The starting design is a nanobody that lies across a strand and a neighboring helical surface of its target, BolA-like protein 3 from Strongyloididae.

Target: MFRHLSFSLRKLSSQVVTNMEEAVNKVLKESFPKAVKITTEDVSGGCGQHFKIYVESEEFKGKSRIQQHKLVTGALKDYISQWHAVTIDTKAI

Starting nanobody: QVQLVESGGGSVQAGGSLRLSCAASGRTSSIDLMAWFRQAPGKERENVAVISWDDGSTYYAESVKGRFTISRDNAKNTVYLQMNSLKPEDTAVYYCAAFAPRPAGGGYDIYYYYWGQGTQVTVSS

Here is the predicted structure of the unmutated complex.
Amino acid sequence: MFRHLSFSLRKLSSQVVTNMEEAVNKVLKESFPKAVKITTEDVSGGCGQHFKIYVESEEFKGKSRIQQHKLVTGALKDYISQWHAVTIDTKAI
Amino acid sequence: QVQLVESGGGSVQAGGSLRLSCAASGRTSSIDLMAWFRQAPGKERENVAVISWDDGSTYYAESVKGRFTISRDNAKNTVYLQMNSLKPEDTAVYYCAAFAPRPAGGGYDIYYYYWGQGTQVTVSS
């Protein structure tokens, strides 16, 4: 049996976005209006305790990775108090 | 990584005050924010107050707003919780926490709370 992964099936990887993920994305979009990509994903199996966040933005240009991450966590400090962990990945453009 | 030592807990009558201290050591330059949490017997740990390490902005749980004040001393790497107008429902173990990256490898960082051992606060009626 060949598992031909249809690359069109990647379009089916859309998942139900939780209220927390939507709220976080809204704050990030407001804080980084020039961001070209923002994603927020509950990676704790739906328990709402560990989120993975990716932000790709011009606002990170010229900043170290630590500085970029602090901009993200600073924007989210009200949410982070509710979580056990957050994984942060950023890219300057 | 980051080590935290709380102090200042104890027993006090309702209406009284206590000041908790939390001294941070280790990789303190990587700390993003500091926080106080508390856990009463049979209850889940809850956030009490947060302070951003860089700009000093604060957040408070509604149950303590106006009574508790979080502050920090940059020179001592120490955060404080001033607790005024204490009530019996404030009885709990209070934990200091630091939100900071753990080295994980790869191209991203994982931020976790590092926890102190806790200090008991008991408020009697």
């Amino acid at each position: 049996m060949f598992r031909h992964l249809s690359f069109s099936l990647r379009k089916l990887s859309s998942q139900v976005v939780t209220n927390m993920e939507e709220a976080v994305n809204k704050v990030l979009k407001e804080s980084f209006p020039k961001a070209v990509k923002i994603t927020t994903e509950d990676v704790s199996g739906g328990c709402g305790q560990h989120f993975k966040i990716y932000v790709e933005s011009e606002e990170f240009k010229g900043k170290s990775r630590i500085q970029q991450h602090k901009l993200v966590t600073g924007a989210l400090k009200d949410y982070i108090s509710q979580w056990h962990a957050v994984t942060i990945d950023t890219k300057a453009i | 990584q980051v080590q935290l030592v709380e102090s200042g807990g104890g027993s006090v009558q309702a209406g009284g005050s206590l000041r908790l201290s939390c001294a941070a050591s280790g990789r303190t330059s990587s700390i993003d924010l500091m926080a106080w949490f508390r856990q009463a017997p049979g209850k889940e740990r809850e956030n009490v107050a947060v302070i951003s390490w860089d700009d000093g902005s604060t957040y408070y749980a509604e149950s303590v707003k106006g009574r508790f004040t979080i502050s920090r001393d940059n020179a001592k790497n120490t955060v404080y919780l001033q607790m005024n107008s204490l009530k019996p429902e404030d009885t709990a173990v209070y934990y200091c926490a630091a939100f900071a990256p753990r080295p994980a490898g790869g191209g991203y960082d994982i931020y976790y709370y590092y926890w102190g051992q806790g200090t008991q606060v008991t408020v009697s009626s």

The binder's CDR3 pairs with the strand, Asp109 and Tyr111 making backbone hydrogen bonds to target Ile88 and Val86. On the helical side, binder Asp32 meets target Thr73, and binder Asp54 forms a salt bridge with target Lys70. Numbering is sequential along each chain. Every structure and outcome here is computed rather than measured. Each variant is built on the parent sequence, the best design so far.

Binder Tyr113, in CDR3, only grazes target Ile80, Ser81, Trp83 and His84. Which way does predicted affinity move with tyrosine 113 to tryptophan?

Prediction: Sharply upward, and this variant becomes the parent sequence. Trp113 rests against target Ile80 and Ser81 and hydrogen bonds to the backbone of Ile80 and Trp83. The larger ring probably fills this spot better. Binder Leu33 and Ser57 also gain contact with target Lys77.

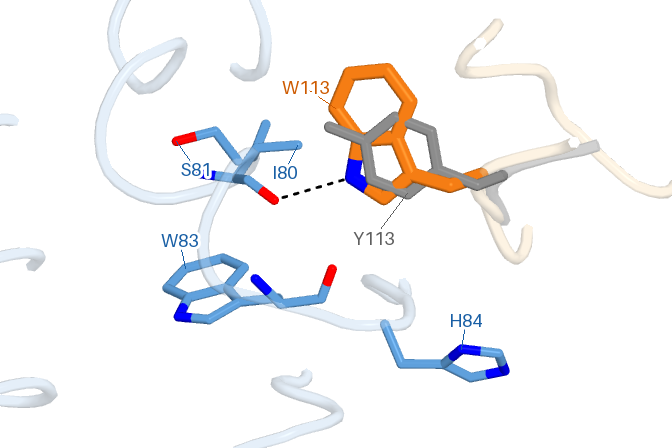
Tyrosine 113 (old side chain, gray) to tryptophan (new, orange), with target Ile80, Ser81, Trp83 and His84 (blue). Each close-up shows one of several predicted models, with close polar atoms joined by dashes; the description keeps to bonds found in a majority of the models.

Binder Asp109 forms a salt bridge with target Arg65 and a hydrogen bond with His69. Is aspartate 109 to tyrosine tolerated without loss of predicted affinity?

Prediction: Yes, with little change, so the parent sequence stays. Tyr109 keeps the backbone bond to target Ile88 and leans on Ile66 and His69. Its packing may make up for the lost polar bonds.

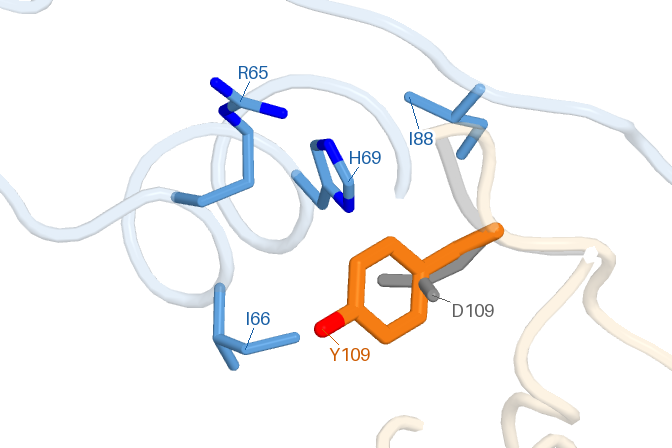
Aspartate 109 to tyrosine, with target Arg65, Ile66, His69 and Ile88.

Binder Tyr108 lies over Thr87 and Asp89 of the target strand. Is tyrosine 108 to serine expected to bind better, worse or the same?

Prediction: About the same. Serine only brushes the target, which suggests that the ring's packing adds little.

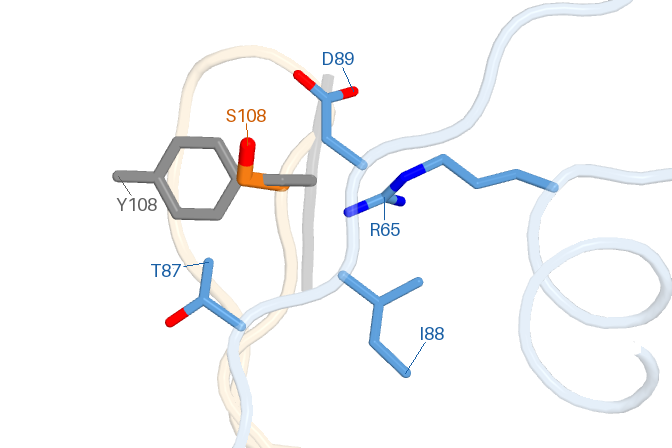
Tyrosine 108 to serine, with target Arg65, Thr87, Ile88 and Asp89.

The parent sequence still has Tyr108 against target Thr87 and Asp89. Does modelled binding rise after tyrosine 108 to leucine?

Prediction: No, it stays flat, and tyrosine remains. Leucine covers the same target residues, and the position seems undemanding about size or aromatic character.

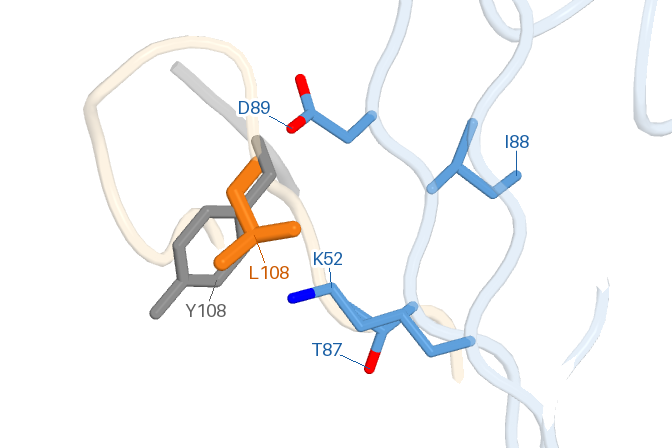
Tyrosine 108 to leucine, with target Lys52, Thr87, Ile88 and Asp89.

Binder Gly107, also in CDR3, makes glancing contact with target Arg65 and Asp89. Where does glycine 107 to glutamine take the computed affinity?

Prediction: Essentially nowhere, so glycine stays. The backbone of Gln107 hydrogen bonds to target Arg65, perhaps gaining little over the bonds both could make with water.

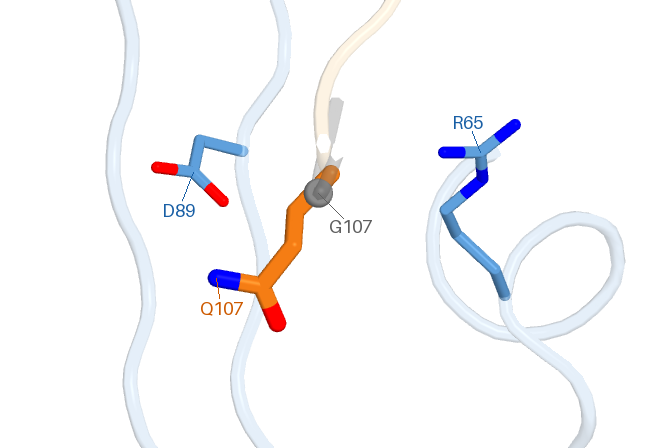
Glycine 107 to glutamine, with target Arg65 and Asp89.

Binder Tyr112 sits against Ala85 on the target strand. Can CDR3 take tyrosine 112 to tryptophan without losing predicted affinity?

Prediction: Yes, it is about unchanged, and the parent sequence stands. Tryptophan also sits on target Ala85, and its extra surface apparently finds nothing more to hold.

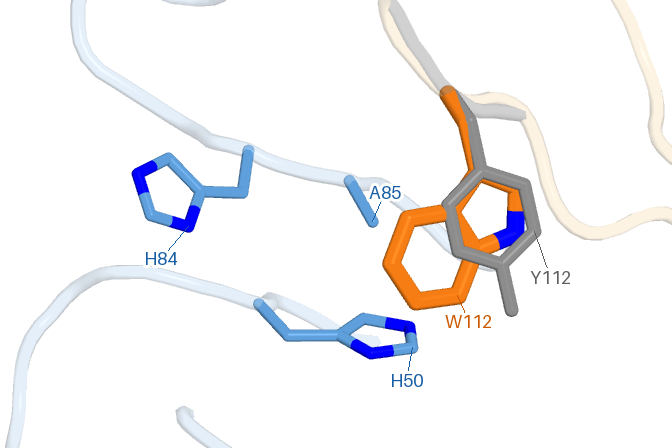
Tyrosine 112 to tryptophan, with target His50, His84 and Ala85.

In CDR2, binder Val50 touches Lys77 on the target's helical surface. Is valine 50 to serine better, worse or the same for modelled binding?

Prediction: Worse, so valine is kept. Serine has no lasting contact with the target, binder Leu33 and Ser57 lose target Lys77, and binder Tyr59 loses target Asp78. Lysine has a long hydrocarbon stem, and a nonpolar partner for it may steady this whole patch.

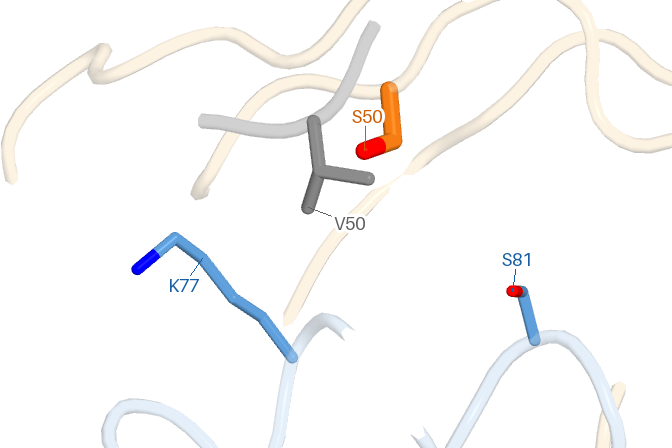
Valine 50 to serine, with target Lys77 and Ser81.

Binder Tyr111 presses against target His69 and Ile88, hydrogen bonds to His69, and pairs with the backbone of Val86. Does predicted binding rise after tyrosine 111 to glutamine?

Prediction: No, it falls steeply, and the variant is dropped. Gln111 keeps only the backbone pairing. Binder Tyr108 also loses its packing against target Thr87 and Asp89, as does binder Asp109 against target His69. The ring probably bridges helix and strand and braces the adjoining loop.

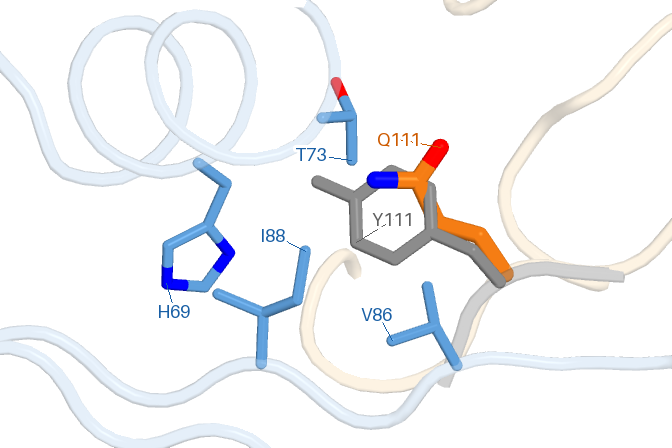
Tyrosine 111 to glutamine, with target His69, Thr73, Val86 and Ile88.

Binder Ser57, in CDR2, hydrogen bonds to target Lys77. In which direction does expected affinity move with serine 57 to proline?

Prediction: Downward, so serine stays. Proline touches target Lys77 without the hydrogen bond, and binder Leu33 loses contact with that lysine. The missing hydroxyl, a more constrained backbone or both may be responsible.

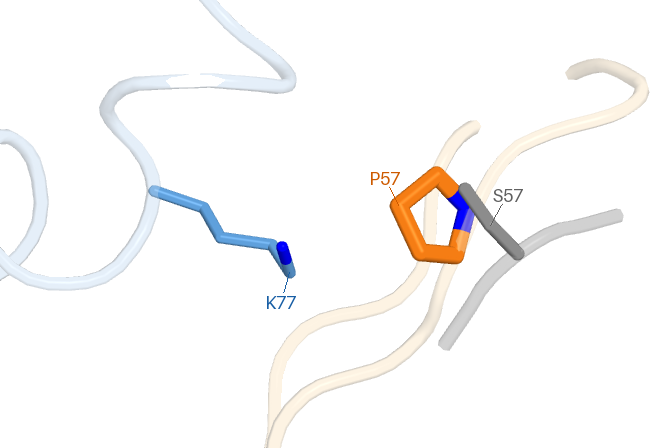
Serine 57 to proline, with target Lys77.

Nearby, binder Tyr59 rests on target Asp78. Does predicted affinity hold up under tyrosine 59 to phenylalanine?

Prediction: Yes, at about the same level, and the parent sequence is retained. Phenylalanine keeps the contact with target Asp78, so the hydroxyl appears dispensable.

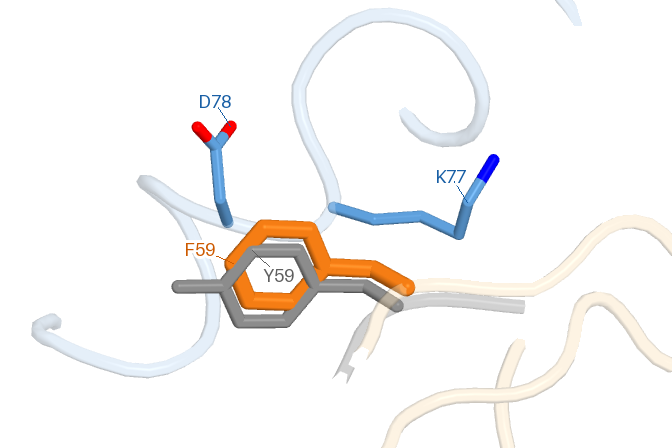
Tyrosine 59 to phenylalanine, with target Lys77 and Asp78.

Binder Trp113 lies against target Ile80 and Ser81 and bonds to the backbone of Ile80 and Trp83. Is tryptophan 113 to arginine predicted to bind better, worse or the same?

Prediction: Much worse, and tryptophan stays. Arginine hydrogen bonds to the target backbone at Ser81 and Trp83 and pairs with His84, but the ring's packing is gone. Binder Asn47 also loses target Ser81, and binder Tyr111 its hydrogen bond to target His69. Polar bonds alone seem a poor substitute for a broad, well-fitted ring.

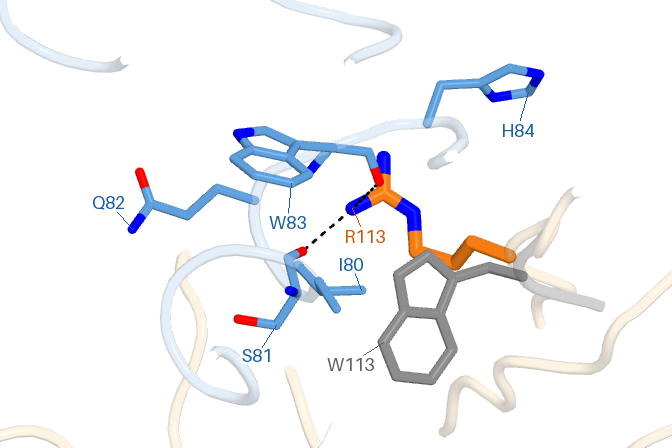
Tryptophan 113 to arginine, with target Ile80, Ser81, Gln82, Trp83 and His84.

Binder Leu33, in CDR1, reaches target Lys77 and Ile80. Does computed binding rise after leucine 33 to isoleucine?

Prediction: No, it falls, and leucine is kept. Isoleucine makes no consistent contact with the target. It is the same size but branches closer to the backbone, so shape probably matters here.

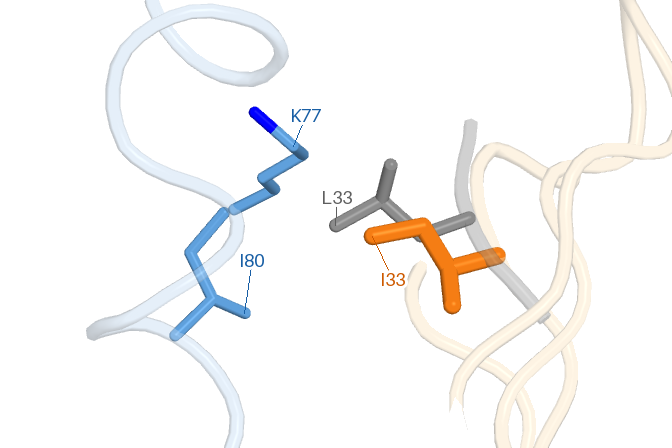
Leucine 33 to isoleucine, with target Lys77 and Ile80.

The backbone of binder Gly106, in CDR3, hydrogen bonds to target Arg65. Which way does glycine 106 to threonine move predicted affinity?

Prediction: It stays about level, and glycine remains. Threonine merely skims target Arg65, suggesting that the lost bond is worth little.

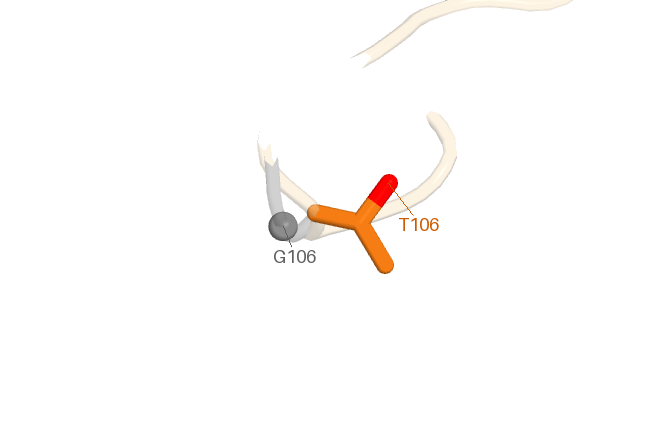
Glycine 106 to threonine, with no target residue near enough to be drawn.

Binder Phe99, in CDR3, contacts the hydrophobic target residues Ile80 and Val86. Is phenylalanine 99 to leucine tolerated without loss of modelled affinity?

Prediction: Yes, and it even improves greatly, making this variant the parent sequence. Leucine keeps target Ile80 and gives up Val86. The contacts do not explain the gain, though a smaller side chain might let the surfaces settle together more easily.

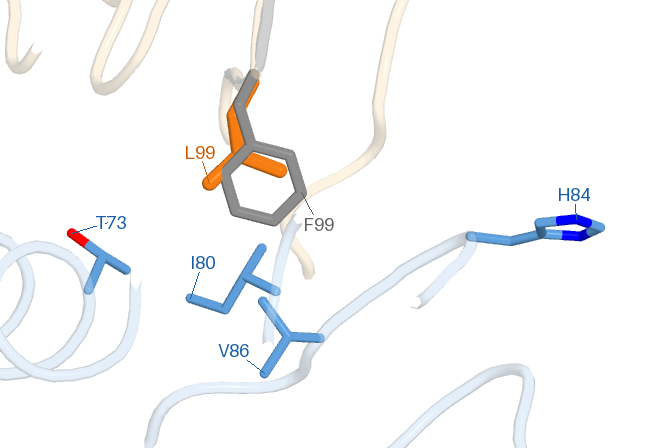
Phenylalanine 99 to leucine, with target Thr73, Ile80, His84 and Val86.

In this new parent sequence, binder Leu33 rests on target Lys77. Is leucine 33 to isoleucine now expected to bind better, worse or the same?

Prediction: Much worse, so leucine stays. Isoleucine touches target Thr73 and Lys77 this time, while binder Asp32 loses its packing against that threonine. Isoleucine does poorly with or without contacts of its own, possibly because its branching disturbs how CDR1 sits.

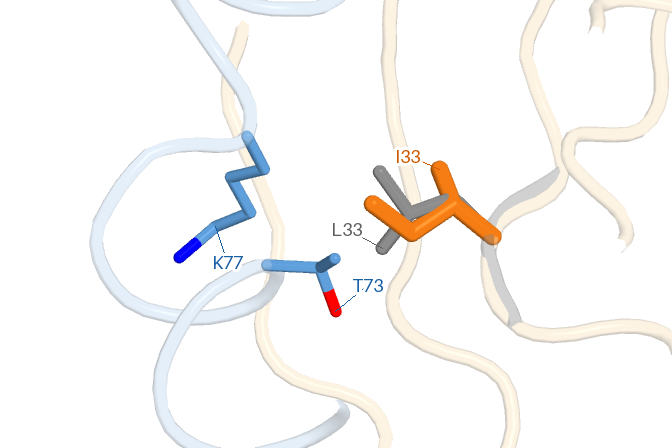
Leucine 33 to isoleucine, with target Thr73 and Lys77 and the old binder laid onto the new pose.

Binder Gly107 now lightly touches target Arg65, His69 and Asp89. Does predicted binding rise after glycine 107 to tyrosine?

Prediction: No, it stays flat, and the variant is set aside. Tyrosine only grazes those residues and target Ile88 and Thr90, while binder Asp109 loses its hydrogen bond to target His69. There seems to be no pocket for the ring.

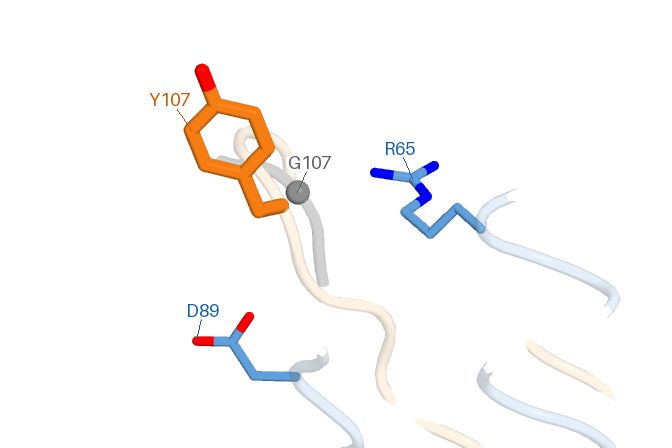
Glycine 107 to tyrosine, with target Arg65 and Asp89.

Binder Asp109 still pairs its charge with target Arg65, and both touches and hydrogen bonds to target His69. Where does computed affinity go with aspartate 109 to serine?

Prediction: Downward, so aspartate is kept. Serine retains only the backbone bond to target Ile88, and binder Tyr108 loses a backbone hydrogen bond to target Arg65. Since tyrosine is tolerated here in the earlier parent sequence, the position probably needs a side chain that engages the helix, whether by charge or by packing.

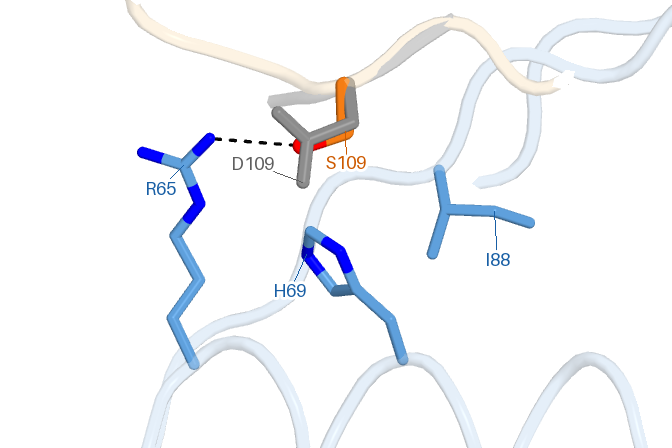
Aspartate 109 to serine, with target Arg65, His69 and Ile88 and the old binder laid onto the new pose.

The best design overall carries tyrosine 113 to tryptophan and phenylalanine 99 to leucine, and is predicted to bind far better than the starting nanobody.

Final nanobody: QVQLVESGGGSVQAGGSLRLSCAASGRTSSIDLMAWFRQAPGKERENVAVISWDDGSTYYAESVKGRFTISRDNAKNTVYLQMNSLKPEDTAVYYCAALAPRPAGGGYDIYYWYWGQGTQVTVSS

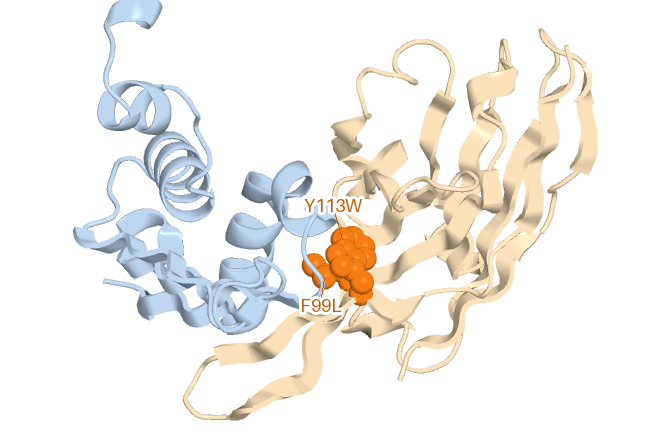
The final complex, with the target pale blue, the binder pale orange and the side chains that differ from the start as orange spheres.

What, then, does this target want from a binder? The predictions favor a CDR3 paired with the target backbone at Val86 and Ile88 and anchored by aromatic rings: binder Tyr111 against target His69 and Ile88, and binder Trp113 against target Ile80 and Ser81. They prefer leucine to phenylalanine at binder position 99, and at 109 a side chain that engages the helix, such as aspartate or tyrosine. Around target Lys77, they favor nonpolar contact from binder Leu33 and Val50, with a hydrogen bond from binder Ser57.

Binder positions 59, 106, 107, 108 and 112 accept the replacements tried with little predicted effect. The predictions argue against trading the anchoring rings for flexible polar side chains, shrinking binder position 50 or 109 to serine, and placing proline at 57 or isoleucine at 33.